# Changing a minibinder against a Desulfovibrio SGNH hydrolase-type protein

The target is an SGNH hydrolase-type esterase domain-containing protein from Desulfovibrio: MPRAFTHTWFFFGDSLTLGVNDNRMPGGWVSRLVLLGQEAGLYRFPPATFYNLGARRQSTADLARRWRQEVDCRQMPGMVPHLVFCAGVVDMAAPGGGQPVALDKAMYCLRTMLTEAAPLAPTLVISPPPVADPTVRRRIAELSAAQAALCAELGLPFADIHAALAASHSYMDDLSDGLHPGPEGCTVMAETLLTQNTVRDFLHADMGEEGN

The starting design is a 71-residue minibinder: MIEFKKEDEDGKPVYGTYKDKNGNTVLIIASPKVDSEELQKVAKNSGEIIIIPDDYTEEQQKEFEEWLDSF

Co-folded model of the target and the binder:
């Protein structure tokens, strides 16, 4: 049986995951996190592959519709897949207008997605980051708490960073349009993620080597 | 084939690019010493990053490249 040729992480999210306001690092907090992980020695053998699959205006329901196809079209023999979901800002902020998504609806979509994803690959959920508007921020915090409870129920790792980012002046002051962190905010988010054992353990792939 | 764009002072690769069969640029990073401004120029059109371990043998790299080229 051939050994793994790469460990692959698929990062699903919205425009925040895409890194749209980070003009100093393509891929924003995802790319920054990947580089910090390399500096920390998390990726030893085999090579680690990272896909940024963020897209503008993606609700939890939008991710649920596309994540499987995006994985399937990229999966190849010799890849060991890992799935990362960061969703909920679009649900609660409704940046295209209209009503925010009801908490129960967002959680139904997330549960459906995670129940399908978890048997296929190791799966991590990252709490949705805070926004500037305090009313929307409170809705996102409520969603984040519900996501944490769901992940605990399903036995999935959850990177709980919402409160830490909300307390960070460096993050919050870098939301130039109230939603999207710039370079400093994306740096703070990546650093905050890497402080968590859950995230470090999820990124630390060490497969089938005698030191391999 | 990976085209390394930069080496460190010891001649070890820092970063490079790989063109897949569809013409997409894949960013290859071999060292944490990579400069973010250089990455900005190269990775502008890439959503895929591959980190190669710093102790990756020539045989392992060749096998990896052959695997990449097979798909």
């Amino acid at each position: 049986m051939p050994r793994a040729f790469t460990h692959t992480w698929f990062f699903f999210g919205d425009s925040l995951t895409l890194g749209v306001n980070d003009n100093r690092m393509p891929g924003g907090w995802v790319s920054r996190l990947v580089l910090l992980g390399q500096e920390a020695g998390l990726y030893r053998f085999p090579p680690a592959t990272f896909y940024n699959l963020g897209a503008r205006r993606q609700s939890t329901a939008d991710l649920a519709r596309r994540w499987r196809q995006e994985v399937d079209c990229r999966q190849m023999p010799g890849m060991v897949p890992h799935l990362v979901f960061c969703a909920g800002v679009v649900d609660m902020a409704a940046p295209g207008g209209g009503q925010p998504v009801a908490l129960d609806k967002a959680m139904y979509c997330l549960r459906t997605m995670l129940t399908e994803a978890a048997p296929l690959a190791p799966t991590l959920v990252i709490s949705p980051p805070p926004v500037a508007d305090p009313t929307v921020r409170r809705r996102i915090a409520e969603l984040s708490a519900a996501q944490a409870a769901l992940c605990a129920e399903l036995g999935l790792p959850f990177a709980d960073i919402h409160a830490a980012l909300a307390a960070s002046h460096s993050y919050m002051d870098d939301l130039s349009d109230g939603l999207h962190p710039g370079p400093e905010g994306c740096t703070v988010m990546a650093e905050t993620l890497l402080t968590q054992n859950t995230v470090r353990d999820f990124l630390h792939a060490d497969m089938g080597e005698e030191g391999n | 084939m990976i085209e390394f764009k930069k080496e460190d002072e010891d001649g070890k690769p820092v970063y490079g690019t790989y063109k897949d069969k569809n013409g997409n640029t894949v960013l290859i990073i071999a060292s944490p010493k990579v400069d973010s401004e250089e990455l900005q120029k190269v990775a502008k059109n890439s959503g895929e990053i591959i980190i190669i371990p710093d102790d990756y043998t020539e045989e392992q790299q060749k096998e990896f490249e052959e695997w990449l080229d097979s798909f």

Nothing here is measured; every structure and outcome is a computed prediction.

1. The starting design is the first incumbent, the design to beat. This step puts arginine in place of its Ile51, a strand residue packed against the target's Val34, Gln38, Tyr43 and Phe50. Predicted affinity falls sharply, and no reliable pose emerges. A long, charged side chain probably suits this largely hydrophobic pocket poorly.

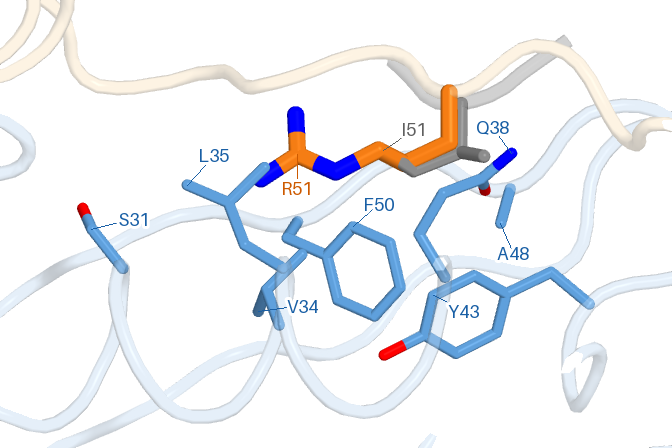
Arginine (orange) in place of Ile51 (gray), with target residues including Val34, Gln38, Tyr43 and Phe50 in blue. Throughout, dashed lines are the polar contacts of just the one model drawn; the text counts only contacts that most of the models share.

2. Glutamine goes in place of Glu48, which touches the target's Thr49 and hydrogen-bonds to its Tyr51, and leucine in place of Trp67, which lies against target Phe5, Thr6, Met76, Gly78 and Met79. The pair ranks far lower. The binder cannot be placed with confidence, and neither change can be singled out.

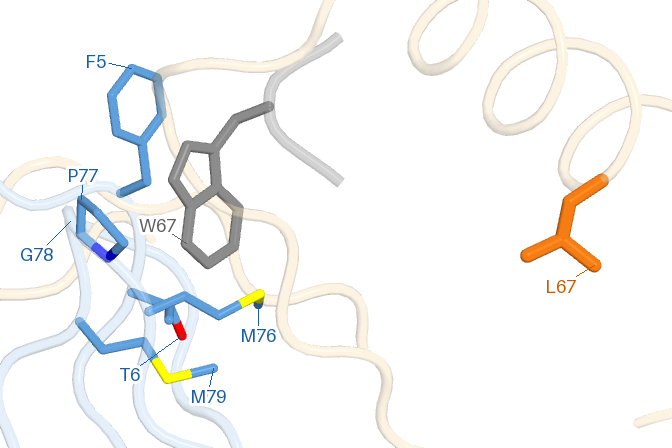
Leucine in place of Trp67, laid onto the incumbent's pose near target Phe5, Thr6 and Met76 to Met79.

3. Serine in place of Trp67 alters that second-helix position alone, where the tryptophan also hydrogen-bonds to the backbone of target Pro77. The variant underperforms badly in silico. It has no dependable pose, plausibly because a small polar group cannot cover the surface that the indole ring does.

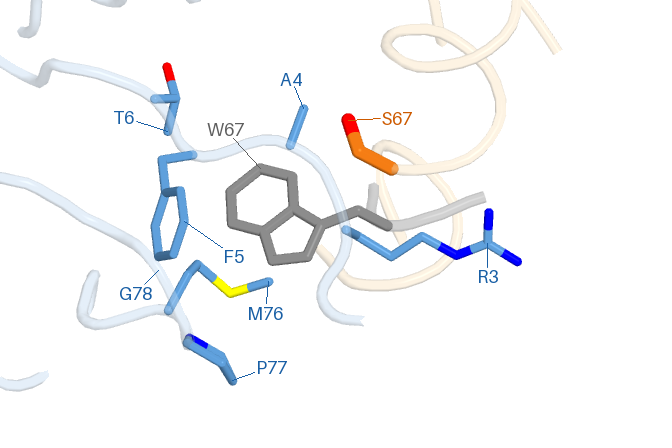
Serine in place of Trp67, near target Phe5, Thr6, Met76 and Pro77.

4. Next comes valine in place of Phe64, one helical turn earlier, where the ring rests on target Pro47. The change is predicted to impair binding severely, leaving the complex uncertain. Aromatic rings stack well on proline, whereas valine has less reach and is less suited to a helix; either could matter.

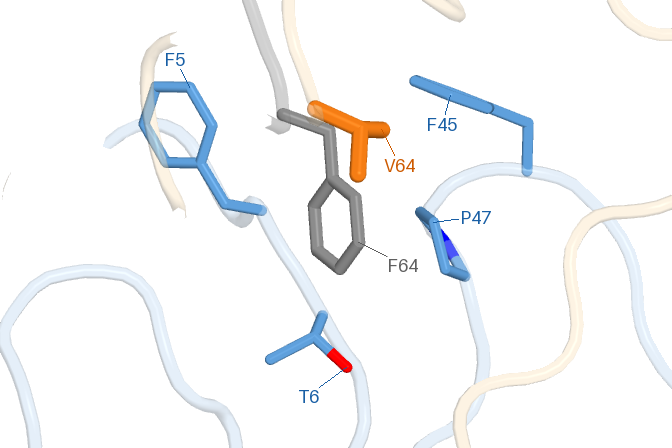
Valine in place of Phe64, with target Phe5, Thr6, Phe45 and Pro47.

5. This step combines lysine in place of Glu48, beside target Thr49 and Tyr51, with alanine in place of Ile51, in the hydrophobic pocket. It ranks far below the incumbent and yields no convincing pose. An underfilled pocket is a reasonable guess, but the charge reversal may also contribute.

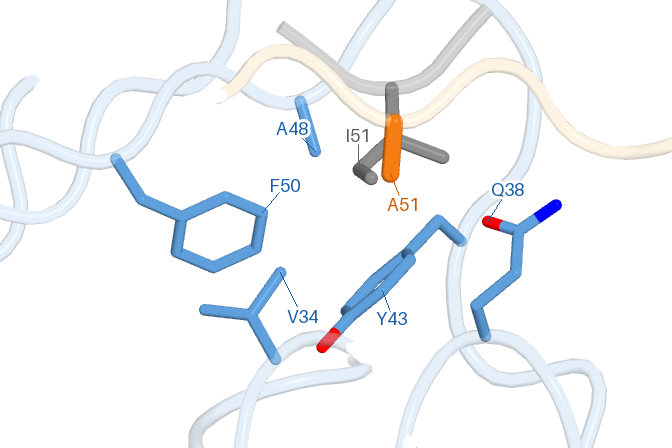
Alanine in place of Ile51, facing target Val34, Gln38, Tyr43 and Phe50.

6. Proline goes in place of Ser36, which sits early in the binder's first helix and only grazes target Arg24 and Met25. Predicted affinity rises sharply, and this becomes the incumbent. Pro36 packs against target Met25, binder Glu37 against target Arg24, and binder Leu39 against target Met25 and Pro26, although binder Gln40 and Glu48 lose hydrogen bonds. Proline may steady the start of the helix while offering the methionine a nonpolar surface.

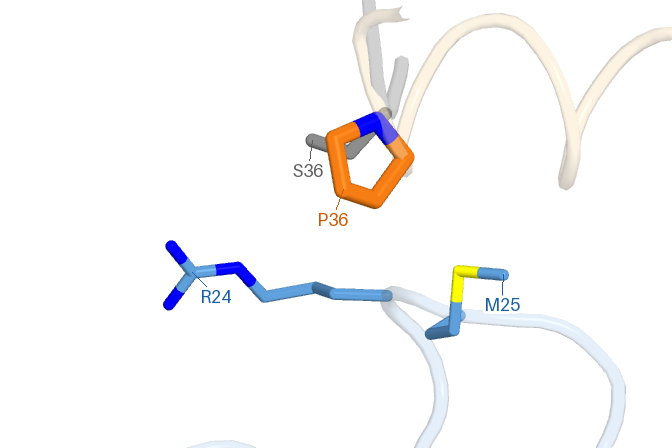
Proline in place of Ser36, beside target Arg24 and Met25.

7. Isoleucine in place of Gln61 changes a second-helix residue with no consistent target contact. The variant outperforms the incumbent in silico and is carried forward. Ile61 makes no lasting contact either, so the contacts do not explain the gain.

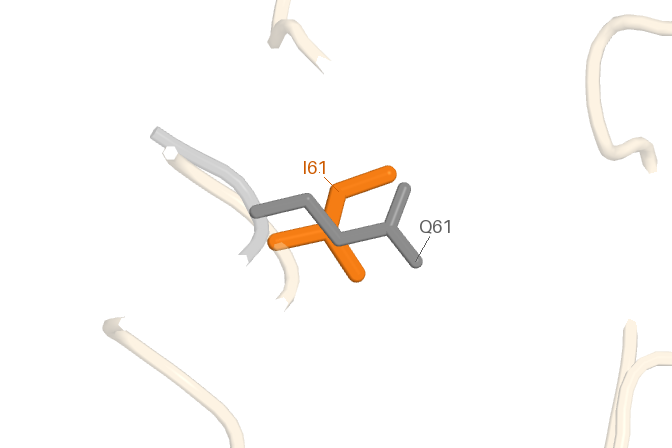
Isoleucine in place of Gln61, with no target residue near enough to draw.

8. Phenylalanine goes in place of Ile51, among target Val34, Gln38, Tyr43 and Phe50. The design ranks much lower. The ring keeps those contacts and reaches target Leu35, but the binder's Ile29 and Val34 lose their hold on that leucine. The extra bulk seems to displace neighboring packing.

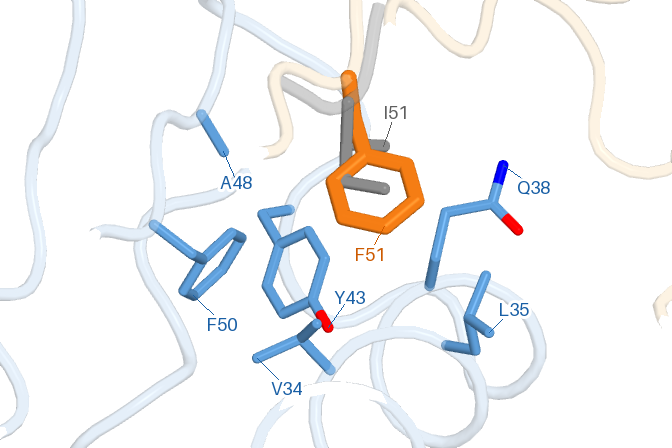
Phenylalanine in place of Ile51, with target Val34, Leu35, Gln38, Tyr43 and Phe50.

9. One binder loop takes two changes: tyrosine in place of Pro53, which touches target Arg44 and Pro47, and leucine in place of Tyr56, which touches target Phe45 and Pro47. Predicted affinity falls steeply, and no trustworthy pose remains. Losing the proline's rigidity, the ring at position 56, or both could be responsible.

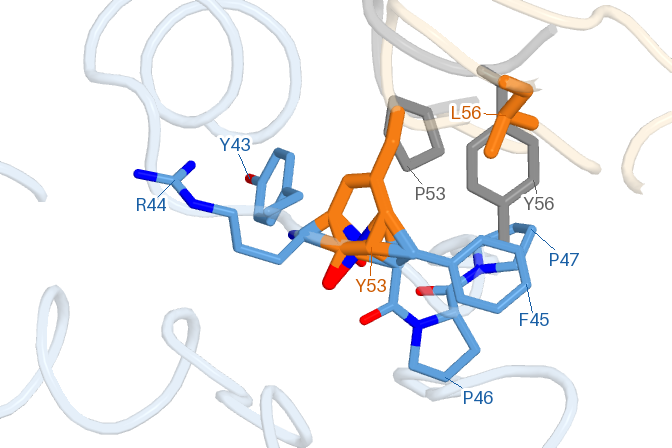
Tyrosine in place of Pro53 and leucine in place of Tyr56, along target Tyr43 to Pro47.

10. Valine in place of Ile51 trims one carbon from the side chain in the pocket. The ranking is essentially unchanged, so the incumbent stays. Valine loses target Val34 but keeps Gln38, Tyr43, Phe50 and the backbone hydrogen bond to Ala48. A compact, branched hydrophobe appears sufficient.

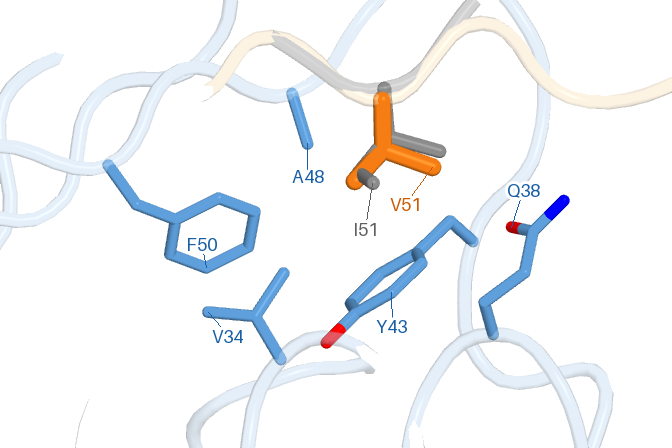
Valine in place of Ile51, with target Val34, Gln38, Tyr43, Ala48 and Phe50.

11. Valine in place of the pocket's Ile51 now comes with leucine in place of Phe64, the ring on target Pro47. This combination underperforms in silico. Leu64 has no steady target contact, and binder Trp67 loses target Gly78. Since the valine alone is neutral, losing the phenylalanine is the likely cause, in line with step 4.

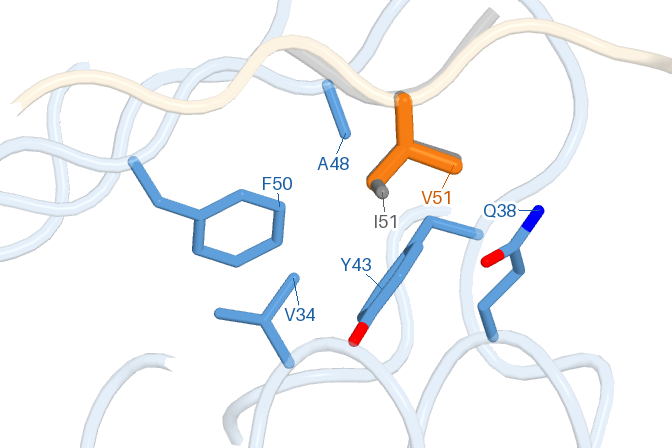
Valine in place of Ile51, one of the paired changes, near target Val34, Gln38, Tyr43 and Phe50.

12. Tyrosine goes in place of the binder's Val34, a loop residue touching target Leu35, and valine in place of Trp67, which covers target Phe5, Thr6, Gly78 and Met79. Predicted affinity holds about level, and neither change is kept. Tyr34 retains the leucine contact and hydrogen-bonds to target Gln38, while Val67 touches only target Ala4. A gain at one site may offset a loss at the other, though neither change is tested alone.

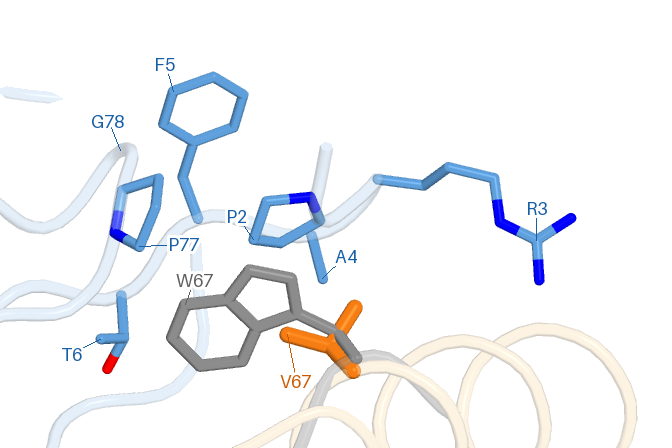
Valine in place of Trp67, near target Ala4, Phe5, Thr6 and Gly78.

13. This step pairs tyrosine in place of Leu39, on target Met25 and Pro26, with asparagine in place of Trp67, on the patch around target Phe5 and Met79. Together they are predicted to impair binding greatly. Tyr39 adds hydrogen bonds to target Ser31 and the Pro26 backbone, but Asn67 keeps only Phe5. The lost packing may outweigh the new bonds, though the tyrosine could carry its own cost.

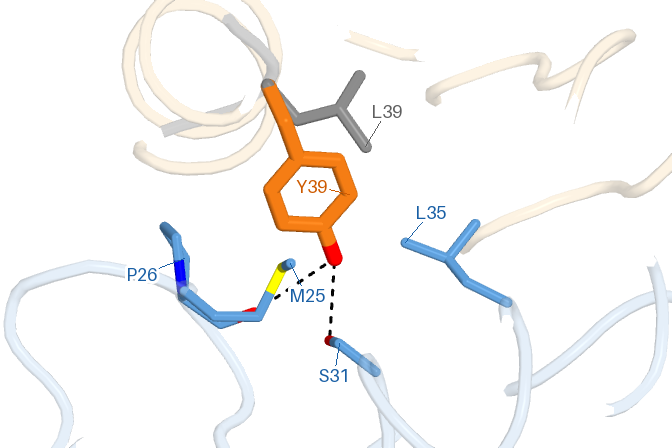
Tyrosine in place of Leu39, with target Met25, Pro26, Ser31 and Leu35.

14. Tyrosine goes in place of Ile49, a strand residue that touches target Ser31 and pairs with the backbone of target Phe50. The variant ranks far lower. Yet the tyrosine keeps that pairing, hydrogen-bonds to target Ser31 and packs against target Val34 and Phe50. The contacts do not account for the drop; the ring may be too bulky here.

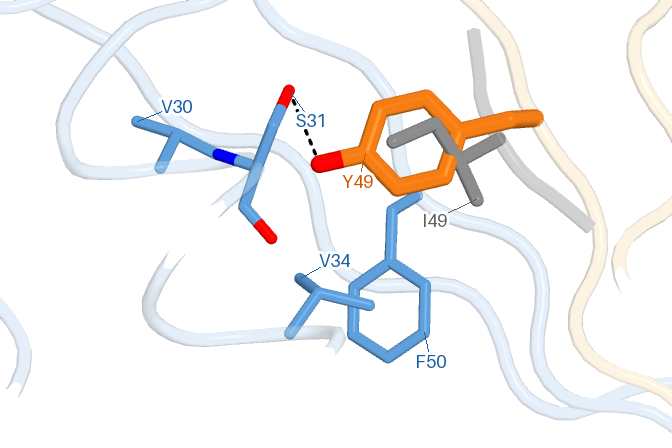
Tyrosine in place of Ile49, beside target Val30, Ser31, Val34 and Phe50.

15. Arginine in place of Tyr56, which lies on target Phe45 and Pro47, accompanies glycine in place of Phe71, the binder's last residue, which meets target Met76 and Pro77. Predicted affinity falls a long way, with no clear pose. Both changes strip an aromatic ring from a nonpolar surface, so either could be the cause.

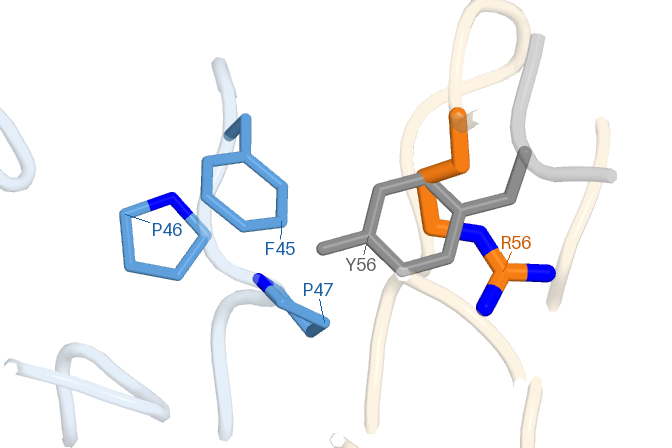
Arginine in place of Tyr56, near target Phe45, Pro46 and Pro47.

16. Arginine goes in place of Ile49, the strand residue against target Ser31. The design underperforms heavily in silico and cannot be reliably positioned. Taken with step 14, this suggests that the site prefers a compact hydrophobe to a large side chain with a polar tip.

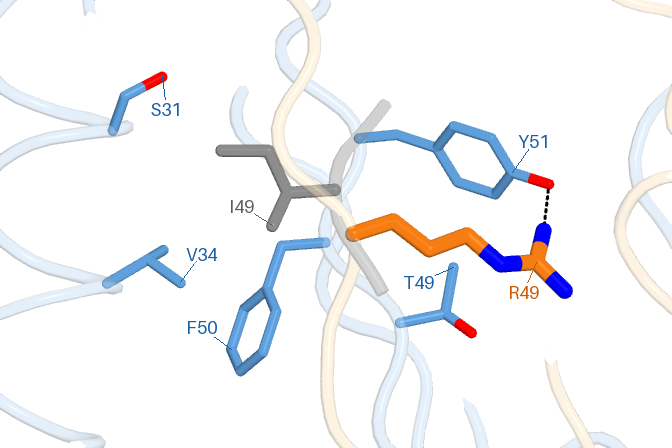
Arginine in place of Ile49, with target Ser31, Val34 and Thr49 to Tyr51.

17. Alanine goes in place of the binder's Ser31, a loop residue that just brushes target Gln38, and phenylalanine in place of Tyr56, on target Phe45 and Pro47. The pair is predicted to improve binding and becomes the incumbent. Phe56 keeps the tyrosine's contacts, and the Ala31 backbone hydrogen-bonds to Gln38. Target Glu39 gains a backbone hydrogen bond with binder Pro32 and a salt bridge with binder Lys33, while binder Val34 and Leu39 lose some packing. A better-seated loop may be the reason, but neither change is isolated.

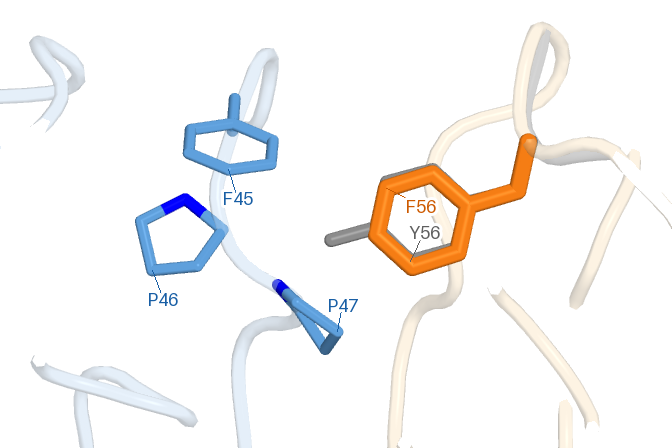
Phenylalanine in place of Tyr56, near target Phe45, Pro46 and Pro47.

18. Valine in place of Ile51 returns on the new incumbent, where isoleucine still meets target Val34, Gln38, Tyr43 and Phe50. The two designs rank about equally, and isoleucine stays. Valine again gives up target Val34, suggesting that this particular contact is dispensable.

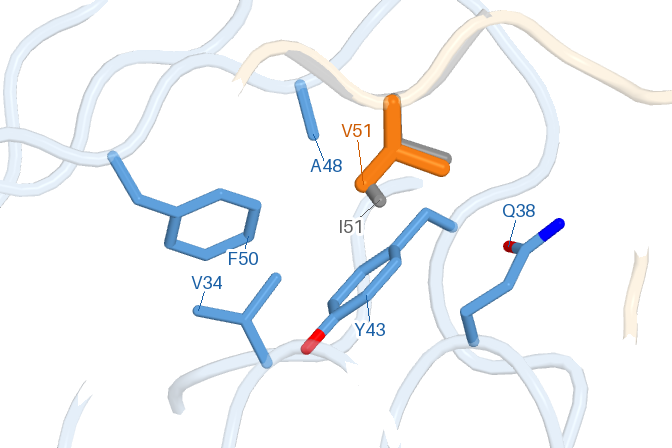
Valine in place of Ile51, among target Val34, Gln38, Tyr43, Ala48 and Phe50.

The best design carries alanine in place of Ser31, proline in place of Ser36, phenylalanine in place of Tyr56 and isoleucine in place of Gln61. It ranks far higher than the start, and its interface is predicted with confidence.

Its sequence is: MIEFKKEDEDGKPVYGTYKDKNGNTVLIIAAPKVDPEELQKVAKNSGEIIIIPDDFTEEQIKEFEEWLDSF

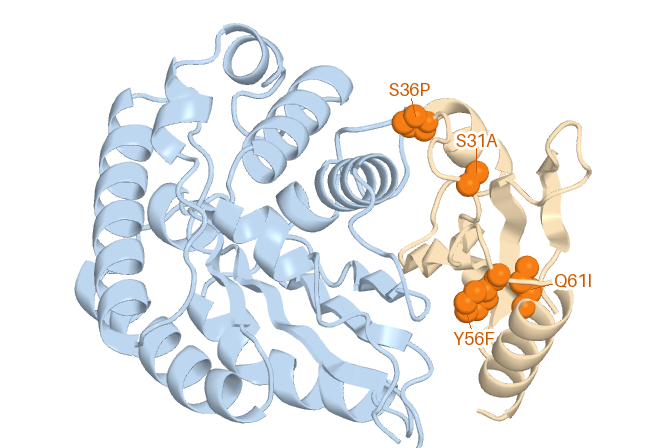
The final complex, with the target pale blue, the binder pale orange and side chains that differ from the start as orange spheres.

Against this target, the predictions favor a binder strand that pairs with the target backbone at Ala48, Phe50 and Asn52 and carries compact hydrophobes: isoleucine at 49, and isoleucine or valine at 51. They also favor aromatic rings at binder positions 56 and 64, around target Pro47, and tryptophan at 67, across target Phe5 and Met79, although valine there holds level when paired with tyrosine at 34. Proline at binder position 36, against target Met25, brings the largest predicted gain. The best design also has a loop engaging target Gln38 and Glu39, and isoleucine at 61, away from the interface.

The predictions disfavor arginine or bulky rings at binder positions 49 and 51, smaller aliphatic residues at 64, and small polar residues at 67. Extra hydrogen bonds alone are no assurance of a higher rank.